# Mutations in an antibody Fv against a NusG-like N-terminal domain-containing protein

Target, a NusG-like N-terminal domain-containing protein from Alphaproteobacteria (residues unprefixed): MVVSSDTSKWYVVHCHSGFEKKVADAIMDEAKKVELEDFINEVSVPTQAVVEVRRGVRVNSEKKFFPGYVLVKMVMNDDTWHLVRDIPKVSNF

Starting Fv (heavy chain H: and light chain L:, each numbered sequentially): VH: QVQLVQSGAEVKKPGSSVKVSCKASGYTFTDDNINWVRQAPGQGLEWMGWIDPDDGTAYYNPKFKGRVTITADKSTSTAYMELSSLRSEDTAVYYCAREDFYGSGVYWGQGTTVTVSS VL: DIVMTQSPDSLAVSLGERATINCRSSQSLGGDFAPLALEWYQQKPGQPPKLLIYKLSNRASGVPDRFSGSGSGTDFTLTISSLQAEDVAVYYCFHLGVEIYTFGGGTKVEIK

Predicted structure:
């Protein structure tokens, strides 16, 4: 089955506060294990860069954390939906 | 075996601060978050916040915003909770807890009694 | 913020009888899906809490079959099908929210 970027969309996955990185990693690891890599393209934990001035120089020194959000670029079907839903600590899709 | 061992009981005056430690063993400290939960005498449980020991990111219950600081020291596998500007209402048992990502297990420290009195 | 309200505050049940503890959330915890962010804890005097149920209805390791969790929307239930002497404790529901975690107020279970 051929998957194109035109069939992939970004989805918000909600998880328990504090498990965002583990959920993101588990989605990709499980996709590899069950050969759904072609349908689950990217997983991202959203952050917002914070710019500071240090010793007179602008520095991107830290990112603002958004608890409970994981972003997944994927083709939505029964297999991908169940994969994400069954990941530990996922509370909503 | 997973174990969380907390520092001993403390008696504090109002307006001071307390720092409770939680030493982890039996697992890779940076693998799981440490939560802090307190329980005032005769009262229910109250979640205070969590820390990711891998990168030091902490998130707090807004009820405690500005008074609680949660930190972790990877070199000693120890998490800390510091509560400042103590009031008599902060008298409680303070627990640390580790929730397993895959599992059905939550591992709790033995609790640390903090008494705030004049 | 989501508030978790437990009822009753205390409950007296005869040995071997069914105990039913209710937990209500201020908002629906899952639309068309079973809420996966609900846990139940048991706490005996002088001890830390012990996880009984995770993901609404899954028993934690070593938890006897007499404990079960159920519910949907805003209404959740912990059931002890046949109360034993060692089940005397305070029980808490716990919501693992996307931002914050919230305990219910607790329900004390005693033998009648």
């Amino acid at each position: 089955m051929v998957v194109s970027s035109d069939t992939s969309k970004w989805y918000v996955v909600h998880c328990h506060s504090g498990f965002e990185k583990k959920v993101a990693d588990a989605i990709m690891d499980e996709a590899k294990k069950v050969e759904l890599e072609d349908f689950i393209n990217e997983v991202s934990v959203p952050t917002q860069a914070v710019v500071e001035v240090r010793r007179g120089v602008r520095v991107n020194s830290e990112k603002k954390f958004f608890p409970g959000y994981v972003l997944v670029k994927m083709v939505m079907n029964d297999d991908t939906w169940h994969l994400v839903r069954d990941i530990p600590k996922v509370s909503n899709f | 075996q997973v174990q969380l061992v907390q520092s001993g009981a403390e008696v504090k005056k109002p307006g001071s601060s307390v720092k409770v430690s939680c030493k982890a063993s039996g697992y890779t400290f940076t693998d799981d978050n440490i939560n802090w939960v307190r329980q005032a005498p005769g009262q229910g449980l109250e979640w205070m916040g969590w820390i990711d020991p891998d990168d030091g990111t902490a998130y707090y219950n807004p009820k405690f915003k500005g008074r609680v600081t949660i930190t972790a020291d990877k070199s000693t596998s120890t998490a800390y909770m510091e509560l400042s500007s103590l009031r008599s209402e902060d008298t409680a048992v303070y627990y640390c807890a580790r929730e397993d990502f895959y599992g059905s297990g939550v591992y709790w420290g033995q609790g640390t009694t903090v008494t705030v009195s004049s | 913020d989501i508030v978790m309200t437990q009822s009753p505050d205390s409950l007296a049940v005869s040995l071997g009888e069914r105990a039913t503890i209710n937990c209500r959330s201020s908002q629906s915890l899952g639309g068309d899906f079973a809420p996966l962010a609900l846990e139940w804890y048991q706490q005996k005097p002088g001890q830390p809490p012990k996880l009984l149920i995770y993901k609404l209805s899954n028993r934690a390791s070593g938890v006897p079959d007499r404990f079960s969790g159920s519910g949907s929307g805003t209404d959740f239930t912990l059931t002890i099908s046949s109360l034993q002497a060692e089940d005397v404790a305070v029980y808490y529901c716990f919501h693992l929210g996307v931002e914050i975690y919230t305990f219910g107020g607790g329900t004390k279970v005693e033998i009648k």

All structures and outcomes below are a structural model's predictions, plausible but never measured.

## Round 1: L:Y101S

L:Y101S, in CDR-L3, was predicted to weaken binding relative to the starting design. The tyrosine had rested against H16 and S17 and hydrogen-bonded to the S17 backbone. With serine, the Fv could not be placed reliably, suggesting that the long aromatic side chain helped anchor it.

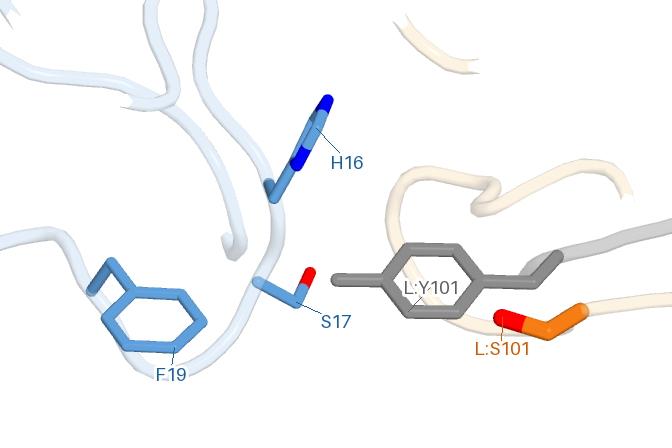
L:Y101S beside H16, S17 and F19, with the old side chain gray, the new one orange and target residues blue. Here and below, any dashes link polar atoms that lie close in one sampled model; a bond that most other predictions lack is treated as absent in the text.

## Round 2: L:F33W and L:L96W

Together, L:F33W and L:L96W left predicted affinity about unchanged and were not kept. In CDR-L1, L:W33 extended the phenylalanine's contact with W81 and R85 to S91, N92 and F93. In CDR-L3, L:W96 retained H16 and added C15, K89, V90 and S91. Although L:Y101 gained a hydrogen bond to H16, neighboring backbone bonds to S17 and G68 disappeared, perhaps offsetting the extra packing.

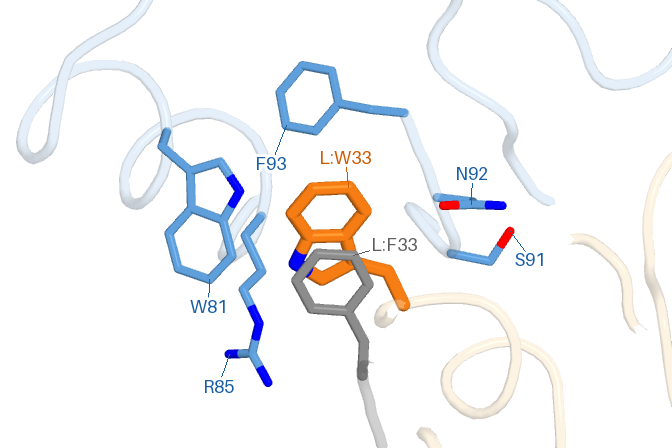
L:F33W with target residues W81, R85, S91, N92 and F93.

## Round 3: L:A37S

Predicted affinity was higher with L:A37S, which became the running best. The CDR-L1 alanine had only grazed H16 and S91, whereas serine sat against H16, and L:F33 gained contact with N92. A small polar group probably suited the edge of the histidine ring.

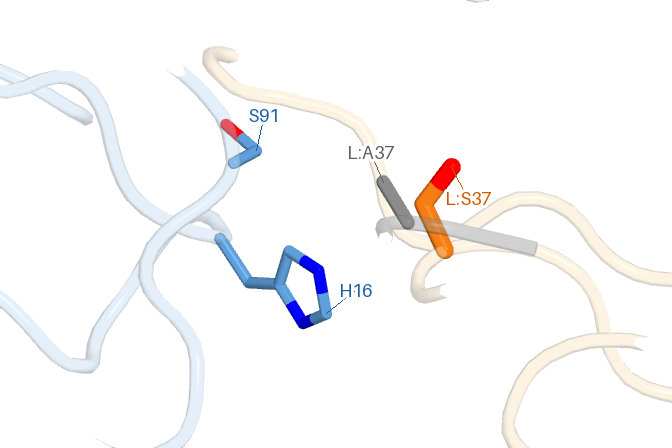
L:A37S with target residues H16 and S91.

## Round 4: H:W50S and H:D100E

The pair H:W50S and H:D100E was predicted to stabilize the complex, and both were carried forward. The CDR-H2 tryptophan had covered S17, G18 and F65 and hydrogen-bonded to S17; serine made no lasting contact. In CDR-H3, glutamate preserved the aspartate's backbone bond to K89.

H:D52 switched its salt bridge from K21 to K22, H:D55 lost its bridge to K21, H:T30 replaced H:D31 in bonding to K22, and H:N33 met F19. Removing the bulky ring may have let the heavy chain settle differently, but neither mutation was tested alone.

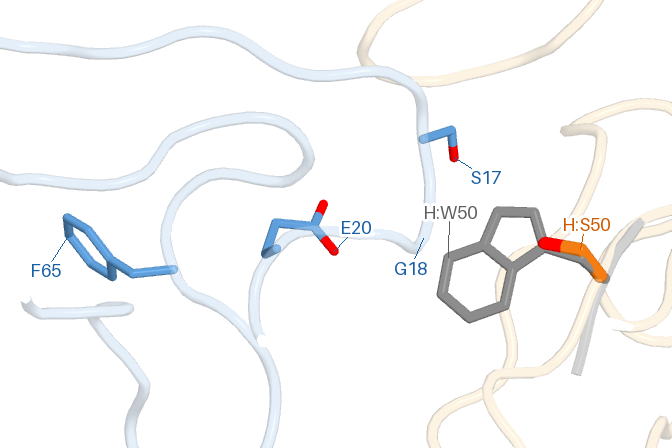
H:W50S with target residues S17, G18, E20 and F65.

## Round 5: H:E99D

H:E99D was predicted to be tolerated, without displacing the running best. The shorter CDR-H3 acid stayed against F19 and formed a salt bridge with K89, while L:S37 hydrogen-bonded to H16. Loss of the H:G103 backbone bond to K89 may have cancelled these gains.

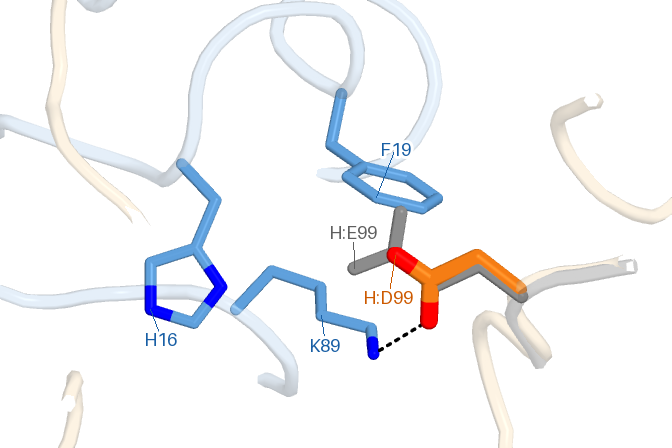
H:E99D with target residues H16, F19 and K89.

## Round 6: H:Y102D and L:L96E

Combining H:Y102D with L:L96E lowered predicted affinity. The CDR-H3 tyrosine had lain against P88, which aspartate scarcely reached. L:E96 kept the leucine's contact with H16, added a hydrogen bond to it and, like H:E99, formed a salt bridge with K89. However, H:E100 lost its bond to K89, H:T30 to K22 and H:D55 to K64. The new charge pairs apparently did not repay these losses and the uncovering of the proline.

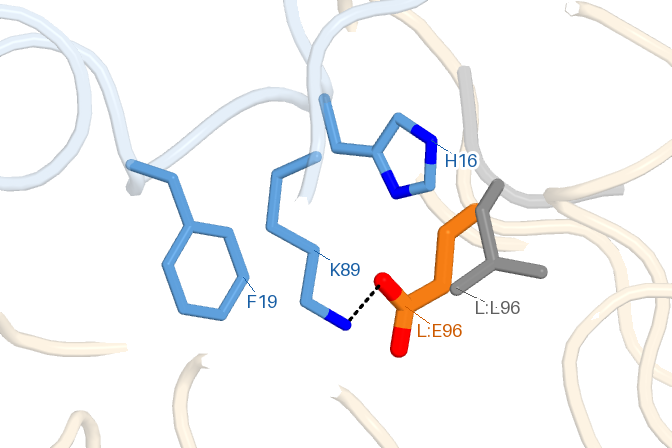
L:L96E with target residues H16, F19 and K89.

## Round 7: H:E100F

H:E100F was predicted to be severely damaging. The backbone bond to K89 survived, and the only loss was packing between L:Y101 and S17, so the contacts hardly explained the size of the effect. An acid here may support the CDR-H3 conformation or complement the lysine-rich target surface.

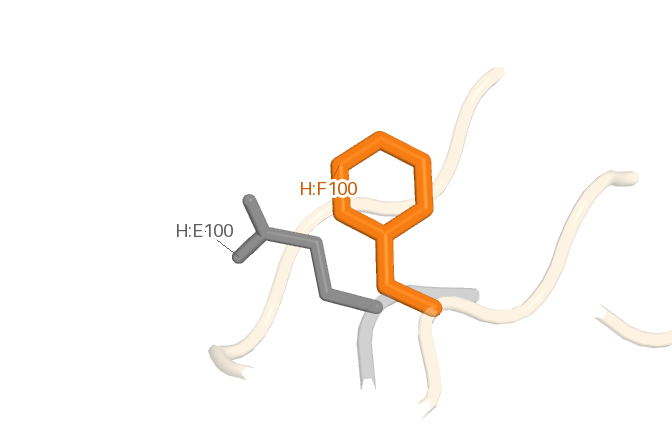
H:E100F, with no target residue near enough to be drawn.

## Round 8: H:F101Y and L:L36Y

Predicted affinity fell sharply with H:F101Y and L:L36Y. The CDR-H3 phenylalanine had nestled among F19, K22, V23, A26, P88 and K89. Tyrosine hydrogen-bonded to the P88 backbone but lost V23 and A26, suggesting that its hydroxyl fitted poorly against this nonpolar helix face. In CDR-L1, the leucine's marginal contacts with H16 and V90 gave way to no persistent ones. Gains elsewhere, at R54, Y69 and W81, did not compensate.

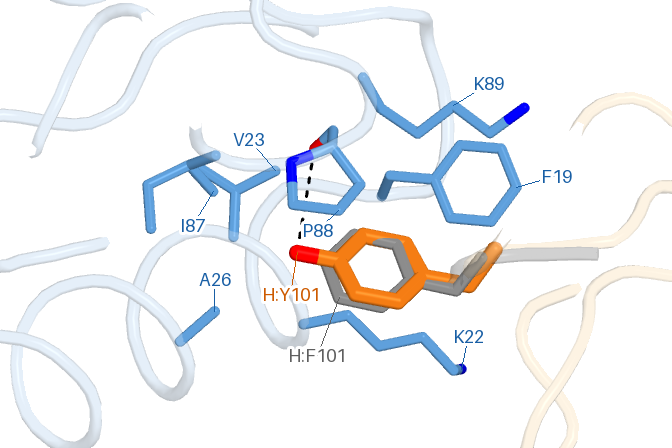
H:F101Y with target residues F19, K22, V23, A26, I87, P88 and K89.

## Round 9: H:D52Y and L:V98L

H:D52Y with L:V98L made little predicted difference, and neither was retained. In CDR-H2, H:Y52 traded the K22 salt bridge for packing on G18 and F19; in CDR-L3, L:L98 kept H14 and reached Y69. The pose shifted: H:N33 bonded to the S17 backbone instead of G18, H:D31 took over from H:T30 at K22, and H:D54 lost its bridge to K21. Added packing may have balanced the lost charge pairs.

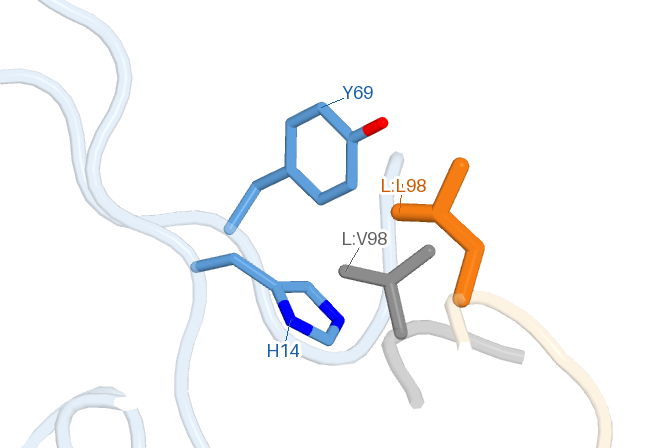
L:V98L with target residues H14 and Y69, the old binder overlaid on the new pose.

## Round 10: H:D54Y and L:F33Q

Introducing H:D54Y and L:F33Q was predicted to destabilize the complex. The CDR-H2 aspartate had paired with K21, despite lying near the like-charged D25; tyrosine held no stable contact, and H:D55 let go of K21 and K64. L:Q33 merely brushed R85, where phenylalanine had also covered V90 through F93. Either the lost electrostatics or the lost nonpolar packing could have been responsible.

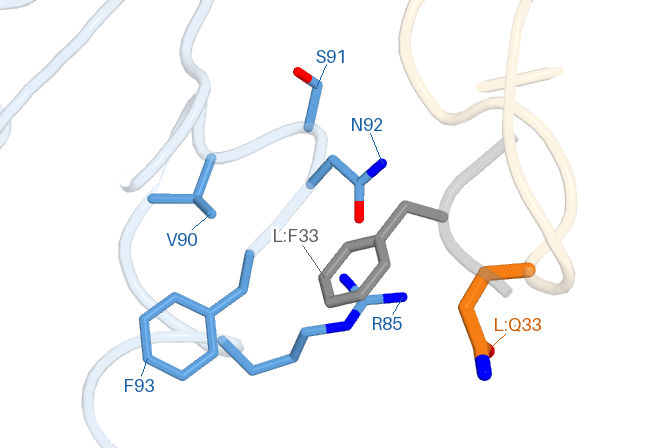
L:F33Q with target residues R85 and V90 through F93.

## Round 11: H:D52E

H:D52E was predicted to weaken binding greatly. The longer acid left K22, touched G18 and paired with K64, but also approached E20. The surrounding bonds rearranged as in round 9, where an uncharged tyrosine had been accommodated, so repulsion from E20 was a likelier cause than loss of the K22 bridge alone.

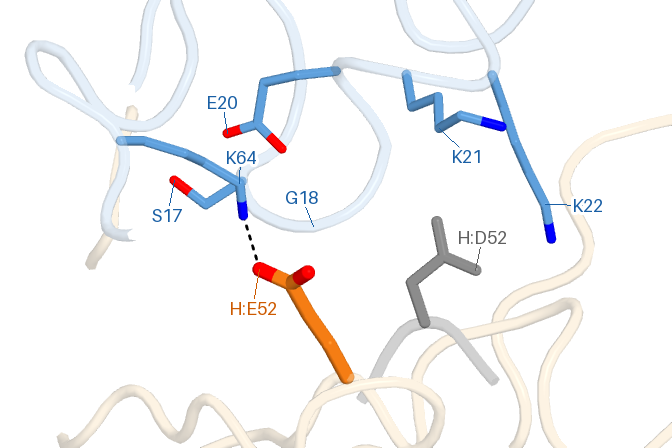
H:D52E with target residues S17, G18, E20, K21, K22 and K64.

## Round 12: H:N33S

Predicted affinity was lower with H:N33S, in CDR-H1. Asparagine had hydrogen-bonded to the G18 backbone and touched F19; serine touched both but made no such bond. The pose moved, and although H:S50 bonded to S17, H:T30 and H:D52 both released K22. The amide's reach probably helped hold the heavy chain in register.

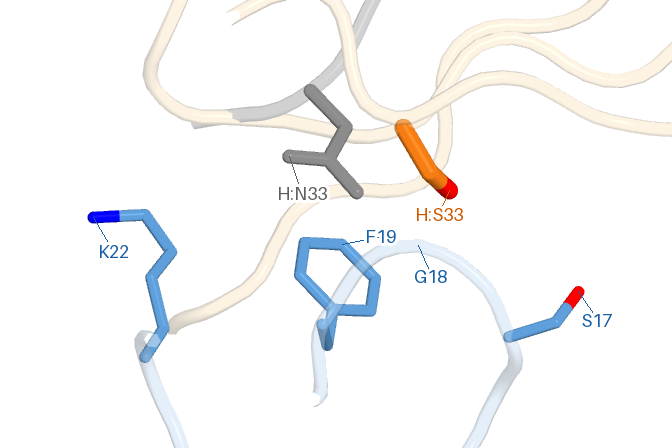
H:N33S with target residues S17, G18, F19 and K22.

## Round 13: H:Y59N

H:Y59N was predicted to be advantageous and joined the running best. The CDR-H2 tyrosine had pressed against G18, E20 and K64, hydrogen-bonding to the latter two, whereas asparagine only skimmed this surface. H:D55 lost its bridge to K64, and L:S37 gained a hydrogen bond to H16. These contacts did not readily explain the improvement, though the smaller residue may have relieved crowding.

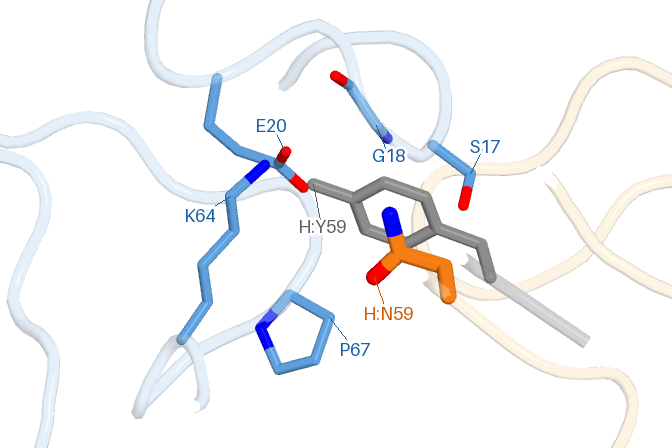
H:Y59N with target residues S17, G18, E20, K64 and P67.

## Round 14: L:L36Y

On its own, L:L36Y was predicted to be neutral and was not adopted. Faint contacts with H16 and V90 again vanished, while H:N59 gained a bond to S17 and L:V98 lost its backbone bond to G68. Although the background had changed, this pointed to H:F101Y as the main liability in round 8.

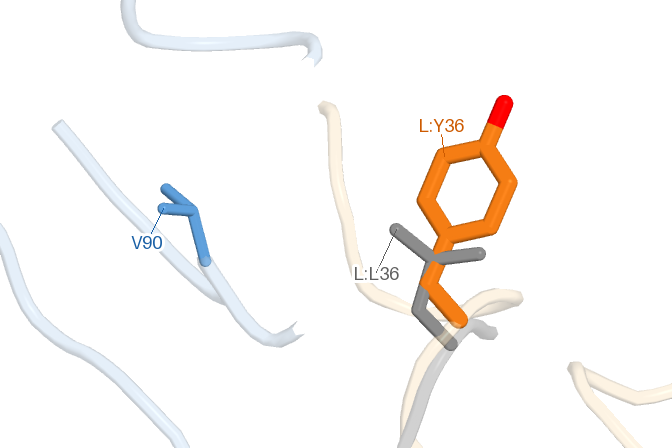
L:L36Y with target residue V90.

## Round 15: H:T30I and H:F101R

H:T30I together with H:F101R was predicted to destabilize the complex severely. No reliable binding arrangement emerged to replace the CDR-H1 threonine's backbone bond to K22 or the phenylalanine's extensive packing. The mutations were not separated, but a positive charge in a nonpolar pocket flanked by K22 and K89 was the more plausible culprit.

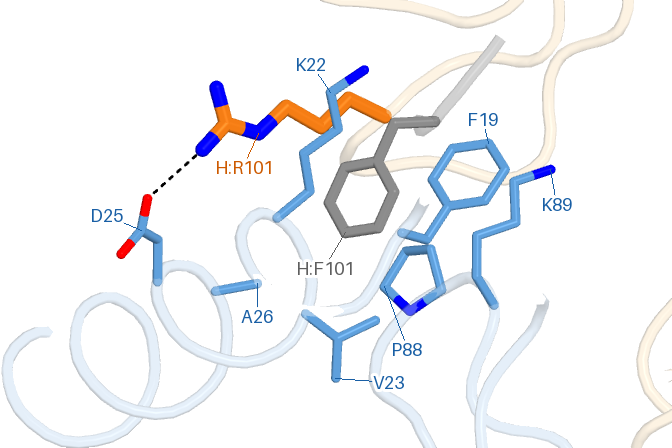
H:F101R with target residues F19, K22, V23, D25, A26, P88 and K89.

## Round 16: L:F33L

Predicted affinity held roughly steady with L:F33L, and the running best stood. Leucine kept R85 and S91 but lost V90 and N92. L:D32 formed a salt bridge with R85 and L:S37 packed against H16, while the L:V98 bond to G68 was lost. An aromatic ring therefore seemed dispensable here, provided the side chain remained hydrophobic.

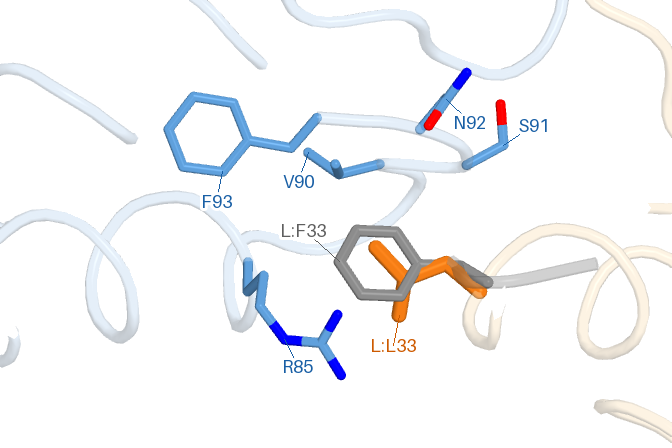
L:F33L with target residues R85 and V90 through F93.

## Final design and target preferences

The best design, from round 13, carried H:W50S, H:Y59N, H:D100E and L:A37S. Its predicted affinity was much higher than that of the starting Fv, and its interface was modelled with confidence.

Final sequence: VH: QVQLVQSGAEVKKPGSSVKVSCKASGYTFTDDNINWVRQAPGQGLEWMGSIDPDDGTANYNPKFKGRVTITADKSTSTAYMELSSLRSEDTAVYYCAREEFYGSGVYWGQGTTVTVSS VL: DIVMTQSPDSLAVSLGERATINCRSSQSLGGDFAPLSLEWYQQKPGQPPKLLIYKLSNRASGVPDRFSGSGSGTDFTLTISSLQAEDVAVYYCFHLGVEIYTFGGGTKVEIK

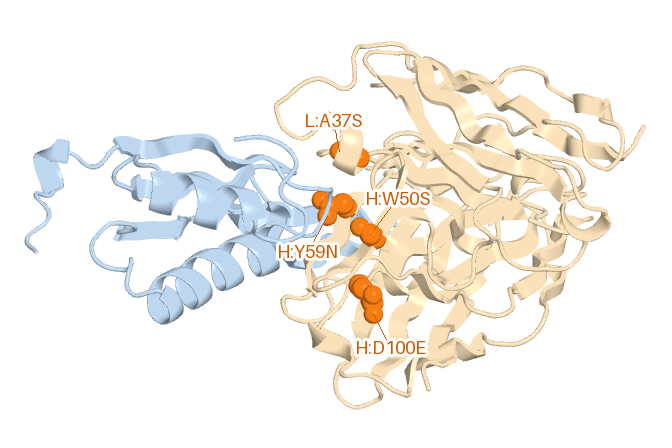
The final complex, with the target pale blue, the binder pale orange and side chains differing from the start as orange spheres.

The predictions favored phenylalanine at H:101, in the pocket around F19, V23, A26 and P88, with H:Y102 against the proline. Along the target's H16–F19 loop, they favored tyrosine at L:101, a small hydroxyl at L:37 and asparagine at H:33, alongside CDR-L3 backbone bonds to S17 and G68. A hydrophobic residue suited L:33 near R85, smaller polar residues suited H:59 and probably H:50, and acids suited H:99 and H:100. Aspartate at H:52 paired well with K22.

The predictions argued against shortening L:Y101 or H:N33 to serine, placing phenylalanine at H:100, extending the H:52 acid toward E20 and, on evidence from paired mutations, putting polar or charged groups at H:101. Extra bulk or new salt bridges brought no predicted benefit when existing backbone hydrogen bonds were lost in exchange.